The target is a thioesterase superfamily protein from Alphaproteobacteria. The site that our nanobody binder covers is a patch of beta strands, bordered by helical residues and two loops. All structures and outcomes here are computed rather than measured, so read every effect on binding as a prediction.

Target sequence: MELHASPEGEVRFFELVIPSLTNHYGTLYGANALHLMGKAAFVCAARYARCPVVMAKADSIEFHKPFRLGEIADIRARVVFRGRSSMTVLVEVEAEDPDAGVSDMALSGRFMMVAVNADGVPTPIPNQAKPEEVTT

Starting nanobody, numbered sequentially along the chain: EVQLVESGGGLVQAGGSLRLSCAASGFTVSGDSMGWYRQAPGKQRVVVASIYALDFTYYPDSVKGRFTISRDNAKNTVYLQMNSLKPEDTAVYYCAKIEVVGTDFYYHWGQGTQVTVSS

Computed backbone of the complex, before any changes:
Amino acid sequence: MELHASPEGEVRFFELVIPSLTNHYGTLYGANALHLMGKAAFVCAARYARCPVVMAKADSIEFHKPFRLGEIADIRARVVFRGRSSMTVLVEVEAEDPDAGVSDMALSGRFMMVAVNADGVPTPIPNQAKPEEVTT
Amino acid sequence: EVQLVESGGGLVQAGGSLRLSCAASGFTVSGDSMGWYRQAPGKQRVVVASIYALDFTYYPDSVKGRFTISRDNAKNTVYLQMNSLKPEDTAVYYCAKIEVVGTDFYYHWGQGTQVTVSS
């Protein structure tokens, strides 16, 4: 199987679910989960573009299962679509039971990130993909 | 119809602080990207703060650490807290709704509020 040539851009974070991140039911509070995903998307896009980026939209957020206190959030972000100034970053989060070493998909989301210049205006990604790799 | 009304401008001494407010109507500030821009006499209108999805923000280096954008969704209002003001911050400050269409940004502007920083 031949992979498409593209900049390597997967970013991976691990976050332990602790009381300060959980709601009164002992599960990761949804706003905290979205913030972790957004940070992953931001880092992924910034590294991909090597210029300032902003988050234009957060779309298709799916909660598959709750995270529980003591689980590890295994957060992965990668660019799955690129345009002239934009990147769609897919963020997937697995919940890992550290005692059993078992992980299940818990969250996913798509984030539209846009490369911007110093004035905050959309600008072409400086390391633009080759035409045959970009569907815009 | 989108309307943005800025307030809180005025005269302040160097080193002082001001908080600008932007009351929005015709849309909800929580669902959109918002920004503060300024225009000094004879200069182009430039960004000083913007807030995007999930409340991620952008600041140019000239104001980073001194200016803070925030929003109060219950009041449908966006704020700009300006600290450690300098004479070069003197300008008309505009609130903007930033509409993202594809990869292009379109702006809906308020009428502006004057900020004057005396030495």

The binder's CDR2 loop lies against the target strand around Met55 and reaches the helix near Leu34, while its CDR3 meets target Ser85 and Val114. Each mutant is compared with the working design, the best sequence so far, and its edit is carried forward only if it scores higher.

We begin with p.Asp104Ile, at a CDR3 aspartate that has no stable contact with the target. The mutant scores about level with the working design, so aspartate stays. Isoleucine finds no lasting partner either, which may be why little changes.

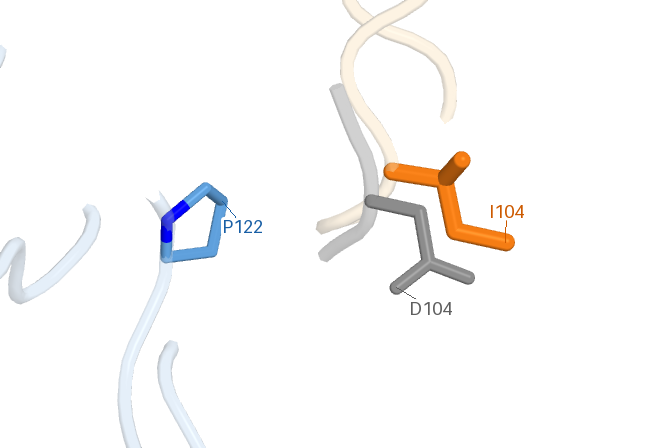
The p.Asp104Ile edit near target Pro122, with the old side chain in gray, the new one in orange and the target in blue. Here and below, any dashes link polar atoms that lie close in one sampled model; only those that persist from model to model count as bonds in the text.

In CDR2, p.Tyr52Val replaces a tyrosine that rests against target Val54. This scores far below the working design. The nanobody has no reliable placement, perhaps because valine is too short to fill the space the ring occupied.

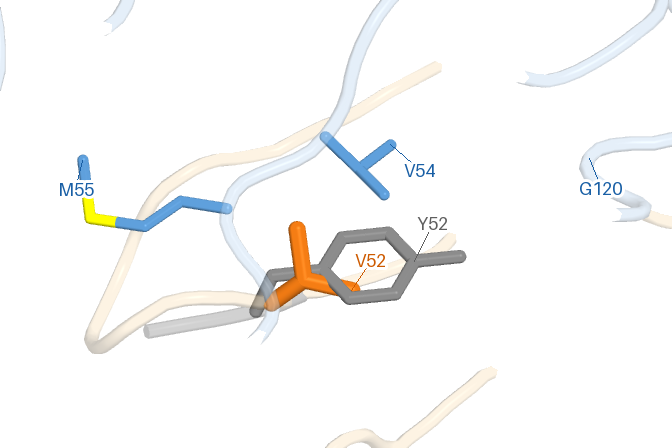
The p.Tyr52Val mutant laid onto the earlier pose, with target Val54, Met55 and Gly120.

Binder Thr103 in CDR3 touches target Ser85 and Ser86, and p.Thr103Ile makes it purely hydrophobic. The result scores far below the working design, and its binding geometry is uncertain. Isoleucine keeps threonine's branching but lacks its hydroxyl, so it is probably a poor neighbor for two serines.

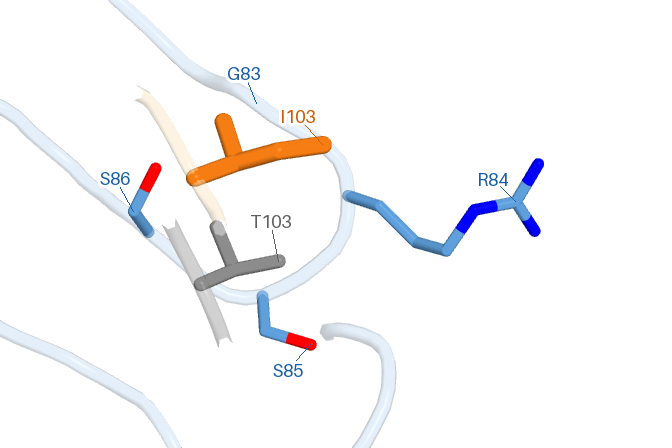
The p.Thr103Ile edit beside target Gly83, Arg84, Ser85 and Ser86.

With p.Tyr58Arg, we change a CDR2 tyrosine that hydrogen-bonds to the backbone of target Ala118 and leans on Gly120. It scores far below the working design. No dependable complex emerges, which suggests that a flexible, charged chain cannot stand in for the flat ring.

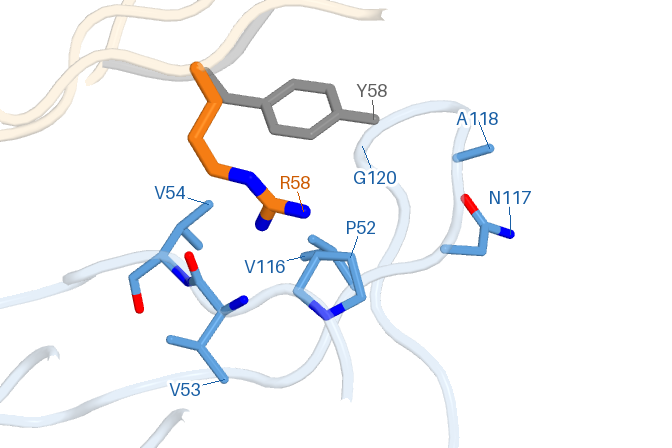
The p.Tyr58Arg mutant overlaid on the earlier pose, near target Val54, Val116, Ala118 and Gly120.

The edit p.Gly102Phe adds a ring to a CDR3 glycine that only grazes target Met112. This mutant scores below the working design. Phenylalanine makes no more of Met112 than glycine did, and binder Thr103 loses its contact with target Ser86. The bulk may disturb the loop while adding little in return.

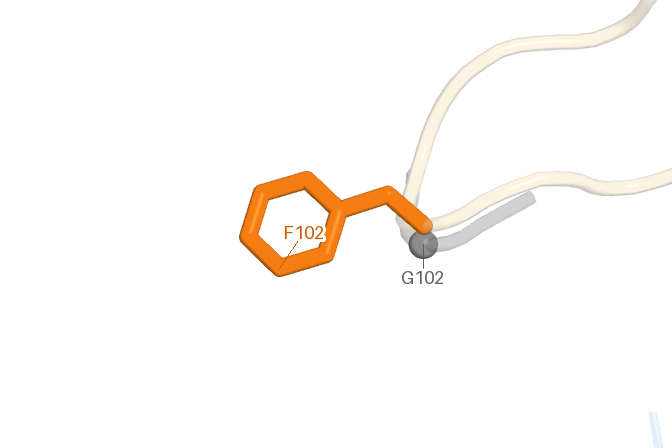
The p.Gly102Phe edit, with no target residue near enough to draw.

Back at binder Asp104, which still lacks a steady partner, p.Asp104Phe introduces an aromatic side chain. It scores below the working design and leaves the nanobody's position in doubt. The contacts do not explain why isoleucine is tolerated here and phenylalanine is not.

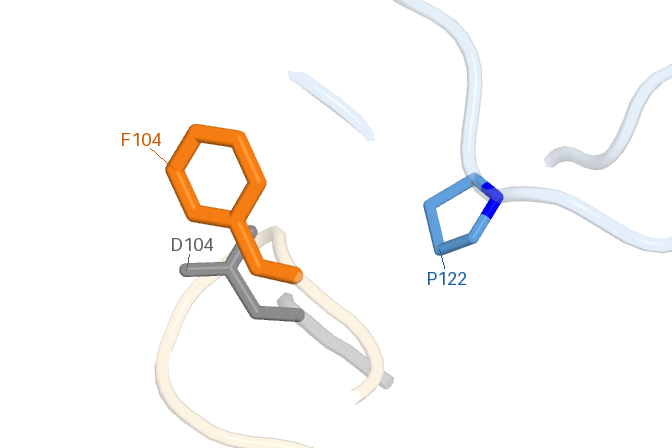
The p.Asp104Phe edit near target Pro122.

In CDR1, p.Ser33Asn lengthens a serine that just brushes target Ala56. The mutant scores above the working design, and Asn33 is carried forward. The asparagine hydrogen-bonds to the backbone of Ala56, so its amide seems to span a gap that the shorter serine could not.

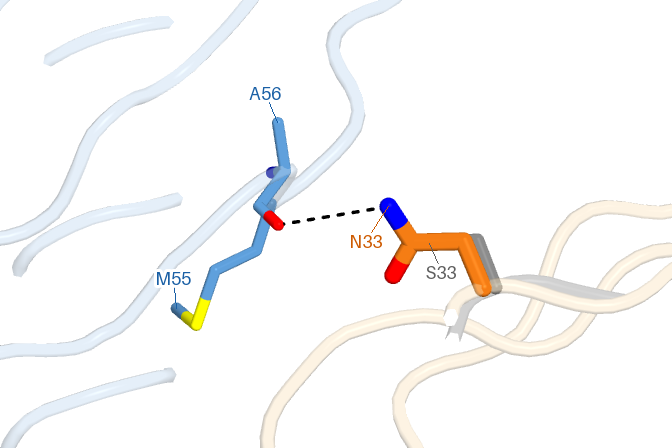
The p.Ser33Asn edit beside target Met55 and Ala56.

Binder Phe105 in CDR3 sits against target Val114 and Pro122, and p.Phe105Tyr adds one hydroxyl to its ring. That scores far below the working design, with no trustworthy bound arrangement. A likely reason is that this nonpolar patch offers the hydroxyl neither room nor a hydrogen-bond partner.

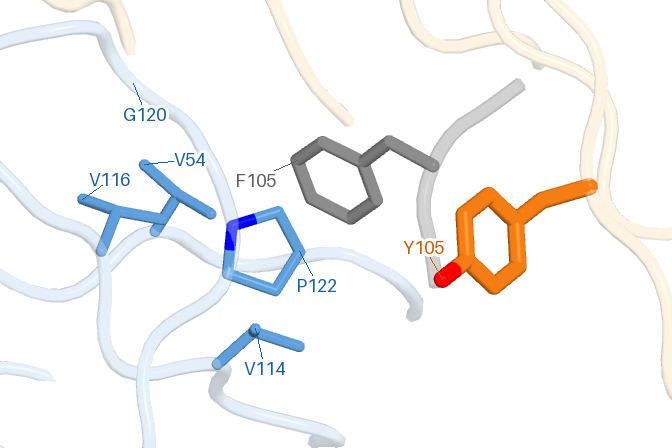
The p.Phe105Tyr mutant laid onto the earlier pose, with target Val114, Val116 and Pro122.

The edit p.Tyr58Phe removes the hydroxyl from the CDR2 tyrosine that bonds to the backbone of target Ala118. It scores above the working design, so Phe58 joins Asn33. The hydrogen bond is gone, but the ring now nestles against target Val54, Val116, Asp119 and Gly120. Broader packing appears to be worth more than a bond for which water also competes.

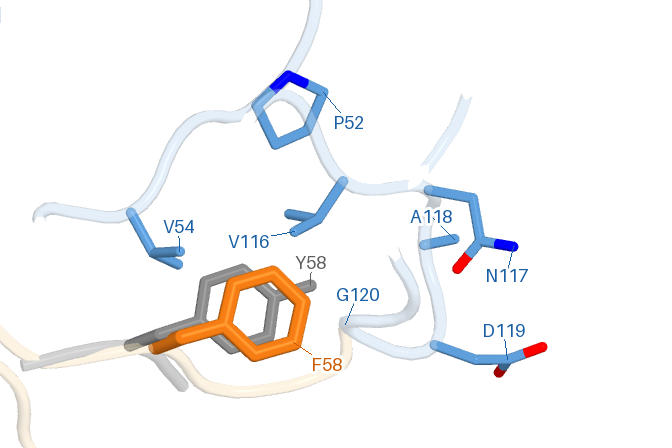
The p.Tyr58Phe edit among target Val54, Val116, Ala118, Asp119 and Gly120.

Binder Leu54 in CDR2 contacts target Leu34 and Met55, where helix meets strand. Enlarging it with p.Leu54Tyr gives a mutant that scores far below the working design. The nanobody cannot be placed with confidence, possibly because the longer, rigid ring does not fit this recess.

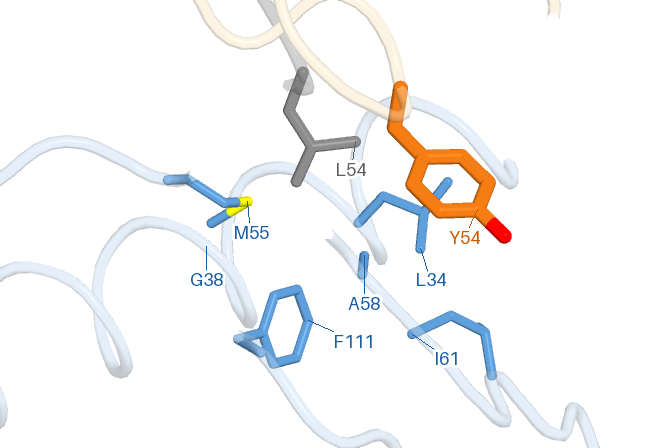
The p.Leu54Tyr edit among target Leu34, Met55, Ala58 and Phe111.

At the same leucine, p.Leu54Asn offers target Leu34 and Met55 a polar side chain of similar size. It also scores far below the working design, without a well-defined pose. Size alone is apparently not enough, since burying an amide among hydrophobic residues costs it its bonds to water.

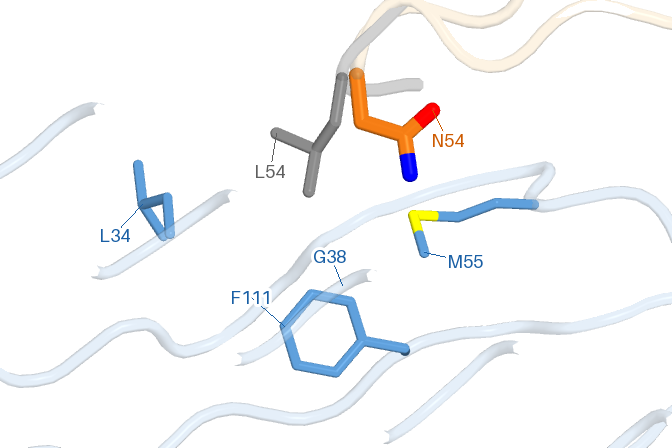
The p.Leu54Asn mutant overlaid on the earlier pose, with target Leu34, Gly38, Met55 and Phe111.

With p.Leu54Lys, the leucine against target Leu34 and Met55 becomes long and positively charged. The mutant scores far below the working design, and its docking is unresolved. Lysine has a greasy stem, but its charged tip probably finds nothing to pair with here.

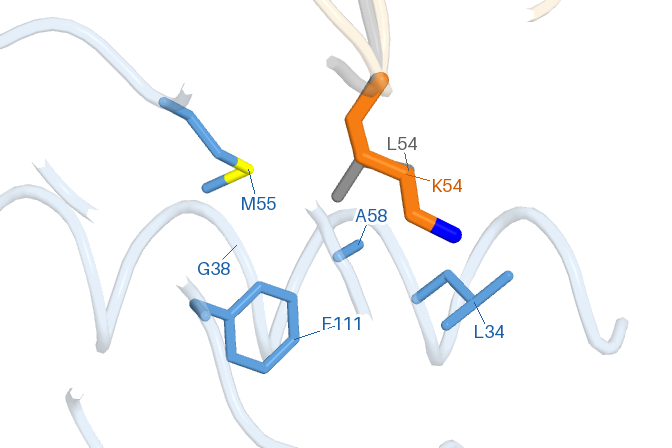
The p.Leu54Lys mutant laid onto the earlier pose, near target Leu34, Met55, Ala58 and Phe111.

In CDR3, p.Phe105Leu trades the ring on target Val114 and Pro122 for a smaller hydrophobic group. This scores far below the working design and yields no convincing complex. Taken with the tyrosine result, it suggests that the patch needs phenylalanine's shape as well as its nonpolar character.

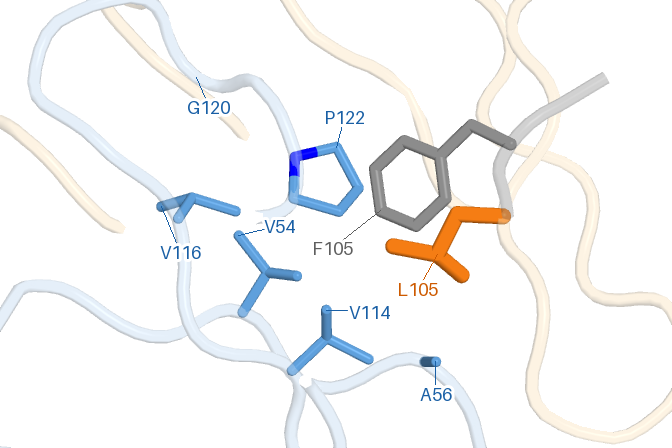
The p.Phe105Leu edit facing target Val114, Val116 and Pro122.

The edit p.Phe58Arg puts a positive charge where the binder's ring meets target Val54, Val116, Asp119 and Gly120. It scores far below the working design. Arginine merely skims target Phe42, and binder Thr103 slips off target Ser85. No salt bridge to Asp119 forms, so the ring's packing seems to be lost without compensation.

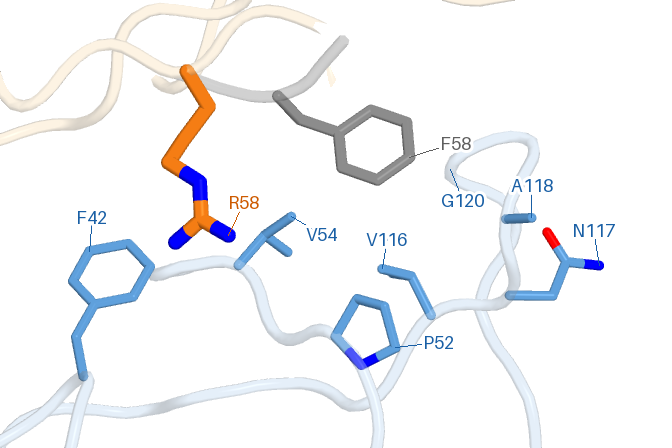
The p.Phe58Arg edit with target Phe42, Val54, Val116 and Gly120.

Binder Phe56 in CDR2 covers target His35, Gly38, Lys39 and Phe42 on the helix, plus Met55. Swapping in an amide with p.Phe56Asn scores far below the working design. Asparagine keeps Phe42 and Met55 and hydrogen-bonds to the Met55 backbone, but lets go of the rest of the helix. Elsewhere, binder Phe105 gains target Val116 while binder Phe58 loses target Val54. The new bond probably cannot repay the lost surface.

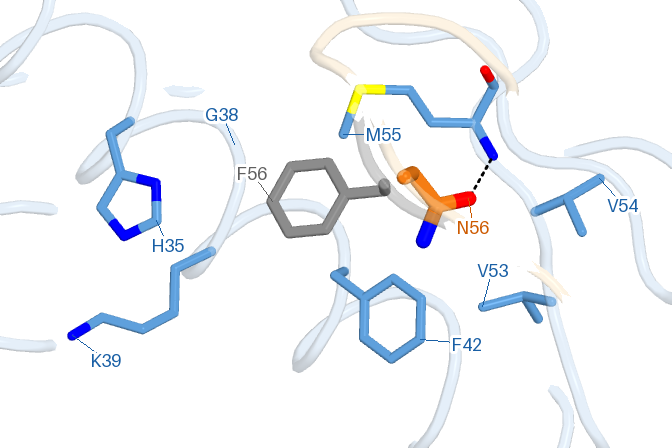
The p.Phe56Asn edit against target His35, Gly38, Lys39, Phe42 and Met55.

With p.Leu54Asp, a negative charge replaces the leucine touching target Leu34 and Met55. The mutant scores far below the working design and has no settled position. Stripping water from a carboxylate is costly, and every substitution tried here fits a preference for a medium-sized nonpolar residue.

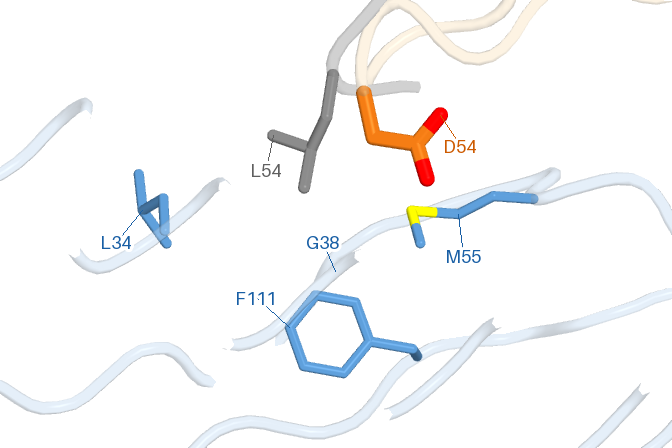
The p.Leu54Asp mutant overlaid on the earlier pose, with target Leu34, Gly38, Met55 and Phe111.

In CDR3, p.Thr103Asp puts a negative charge on the residue lying against target Ser85. It scores above the working design and is kept. Asp103 rests on target Arg84 and forms hydrogen bonds to the backbone of Arg84, Ser85 and Ser86 and to both serine side chains, while its own backbone bonds to Arg84 and Ser85. Binder Asp104 now makes a salt bridge with Arg84, and binder Phe105 reaches target Val116. This target loop appears to cradle a carboxylate, which would also explain why isoleucine fares so poorly.

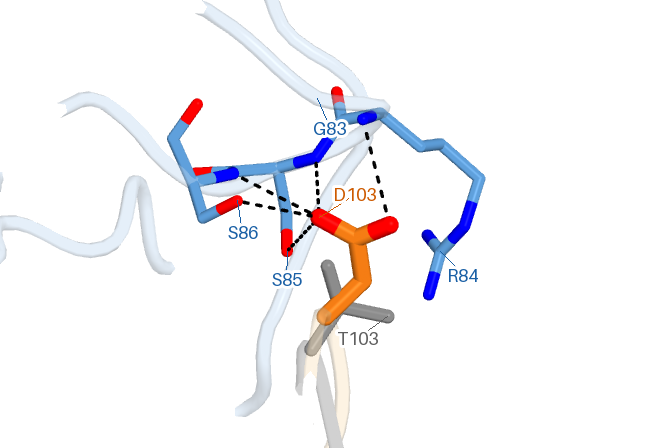
The p.Thr103Asp edit beside target Gly83, Arg84, Ser85 and Ser86.

The best design of the series carries p.Ser33Asn, p.Tyr58Phe and p.Thr103Asp. It scores far above the starting nanobody, and its interface is predicted with confidence.

Final sequence: EVQLVESGGGLVQAGGSLRLSCAASGFTVSGDNMGWYRQAPGKQRVVVASIYALDFTFYPDSVKGRFTISRDNAKNTVYLQMNSLKPEDTAVYYCAKIEVVGDDFYYHWGQGTQVTVSS

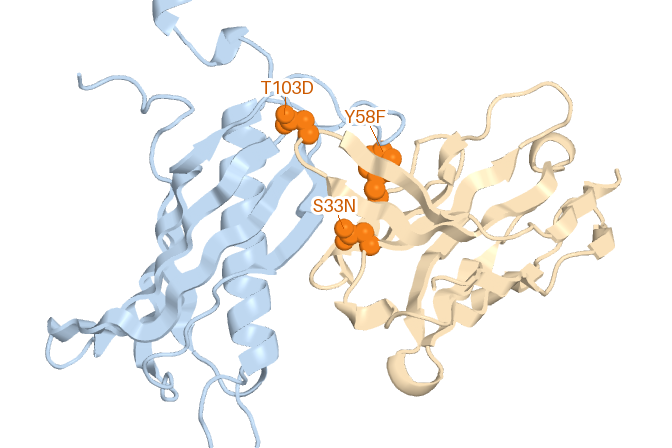
The whole final complex, with the target in pale blue, the binder in pale orange and the side chains that differ from the start as orange spheres.

For this target, the predictions favor a closely fitted hydrophobic center. In the binder, that means Leu54 between target Leu34 and Met55, Phe56 across the helix, Tyr52 and Phe58 around target Val54, and Phe105 on target Val114, Val116 and Pro122. Polar side chains are favored at two places where they meet target backbone: Asn33 at target Ala56, and Asp103 at target Arg84 to Ser86, with binder Asp104 pairing with the arginine.

The predictions disfavor shrinking the rings at binder positions 52, 56 and 105, adding a hydroxyl at 105, and putting arginine at 58. They also argue against polar, charged or oversized residues at 54, a hydrophobic one at 103, and phenylalanine at 102 or 104.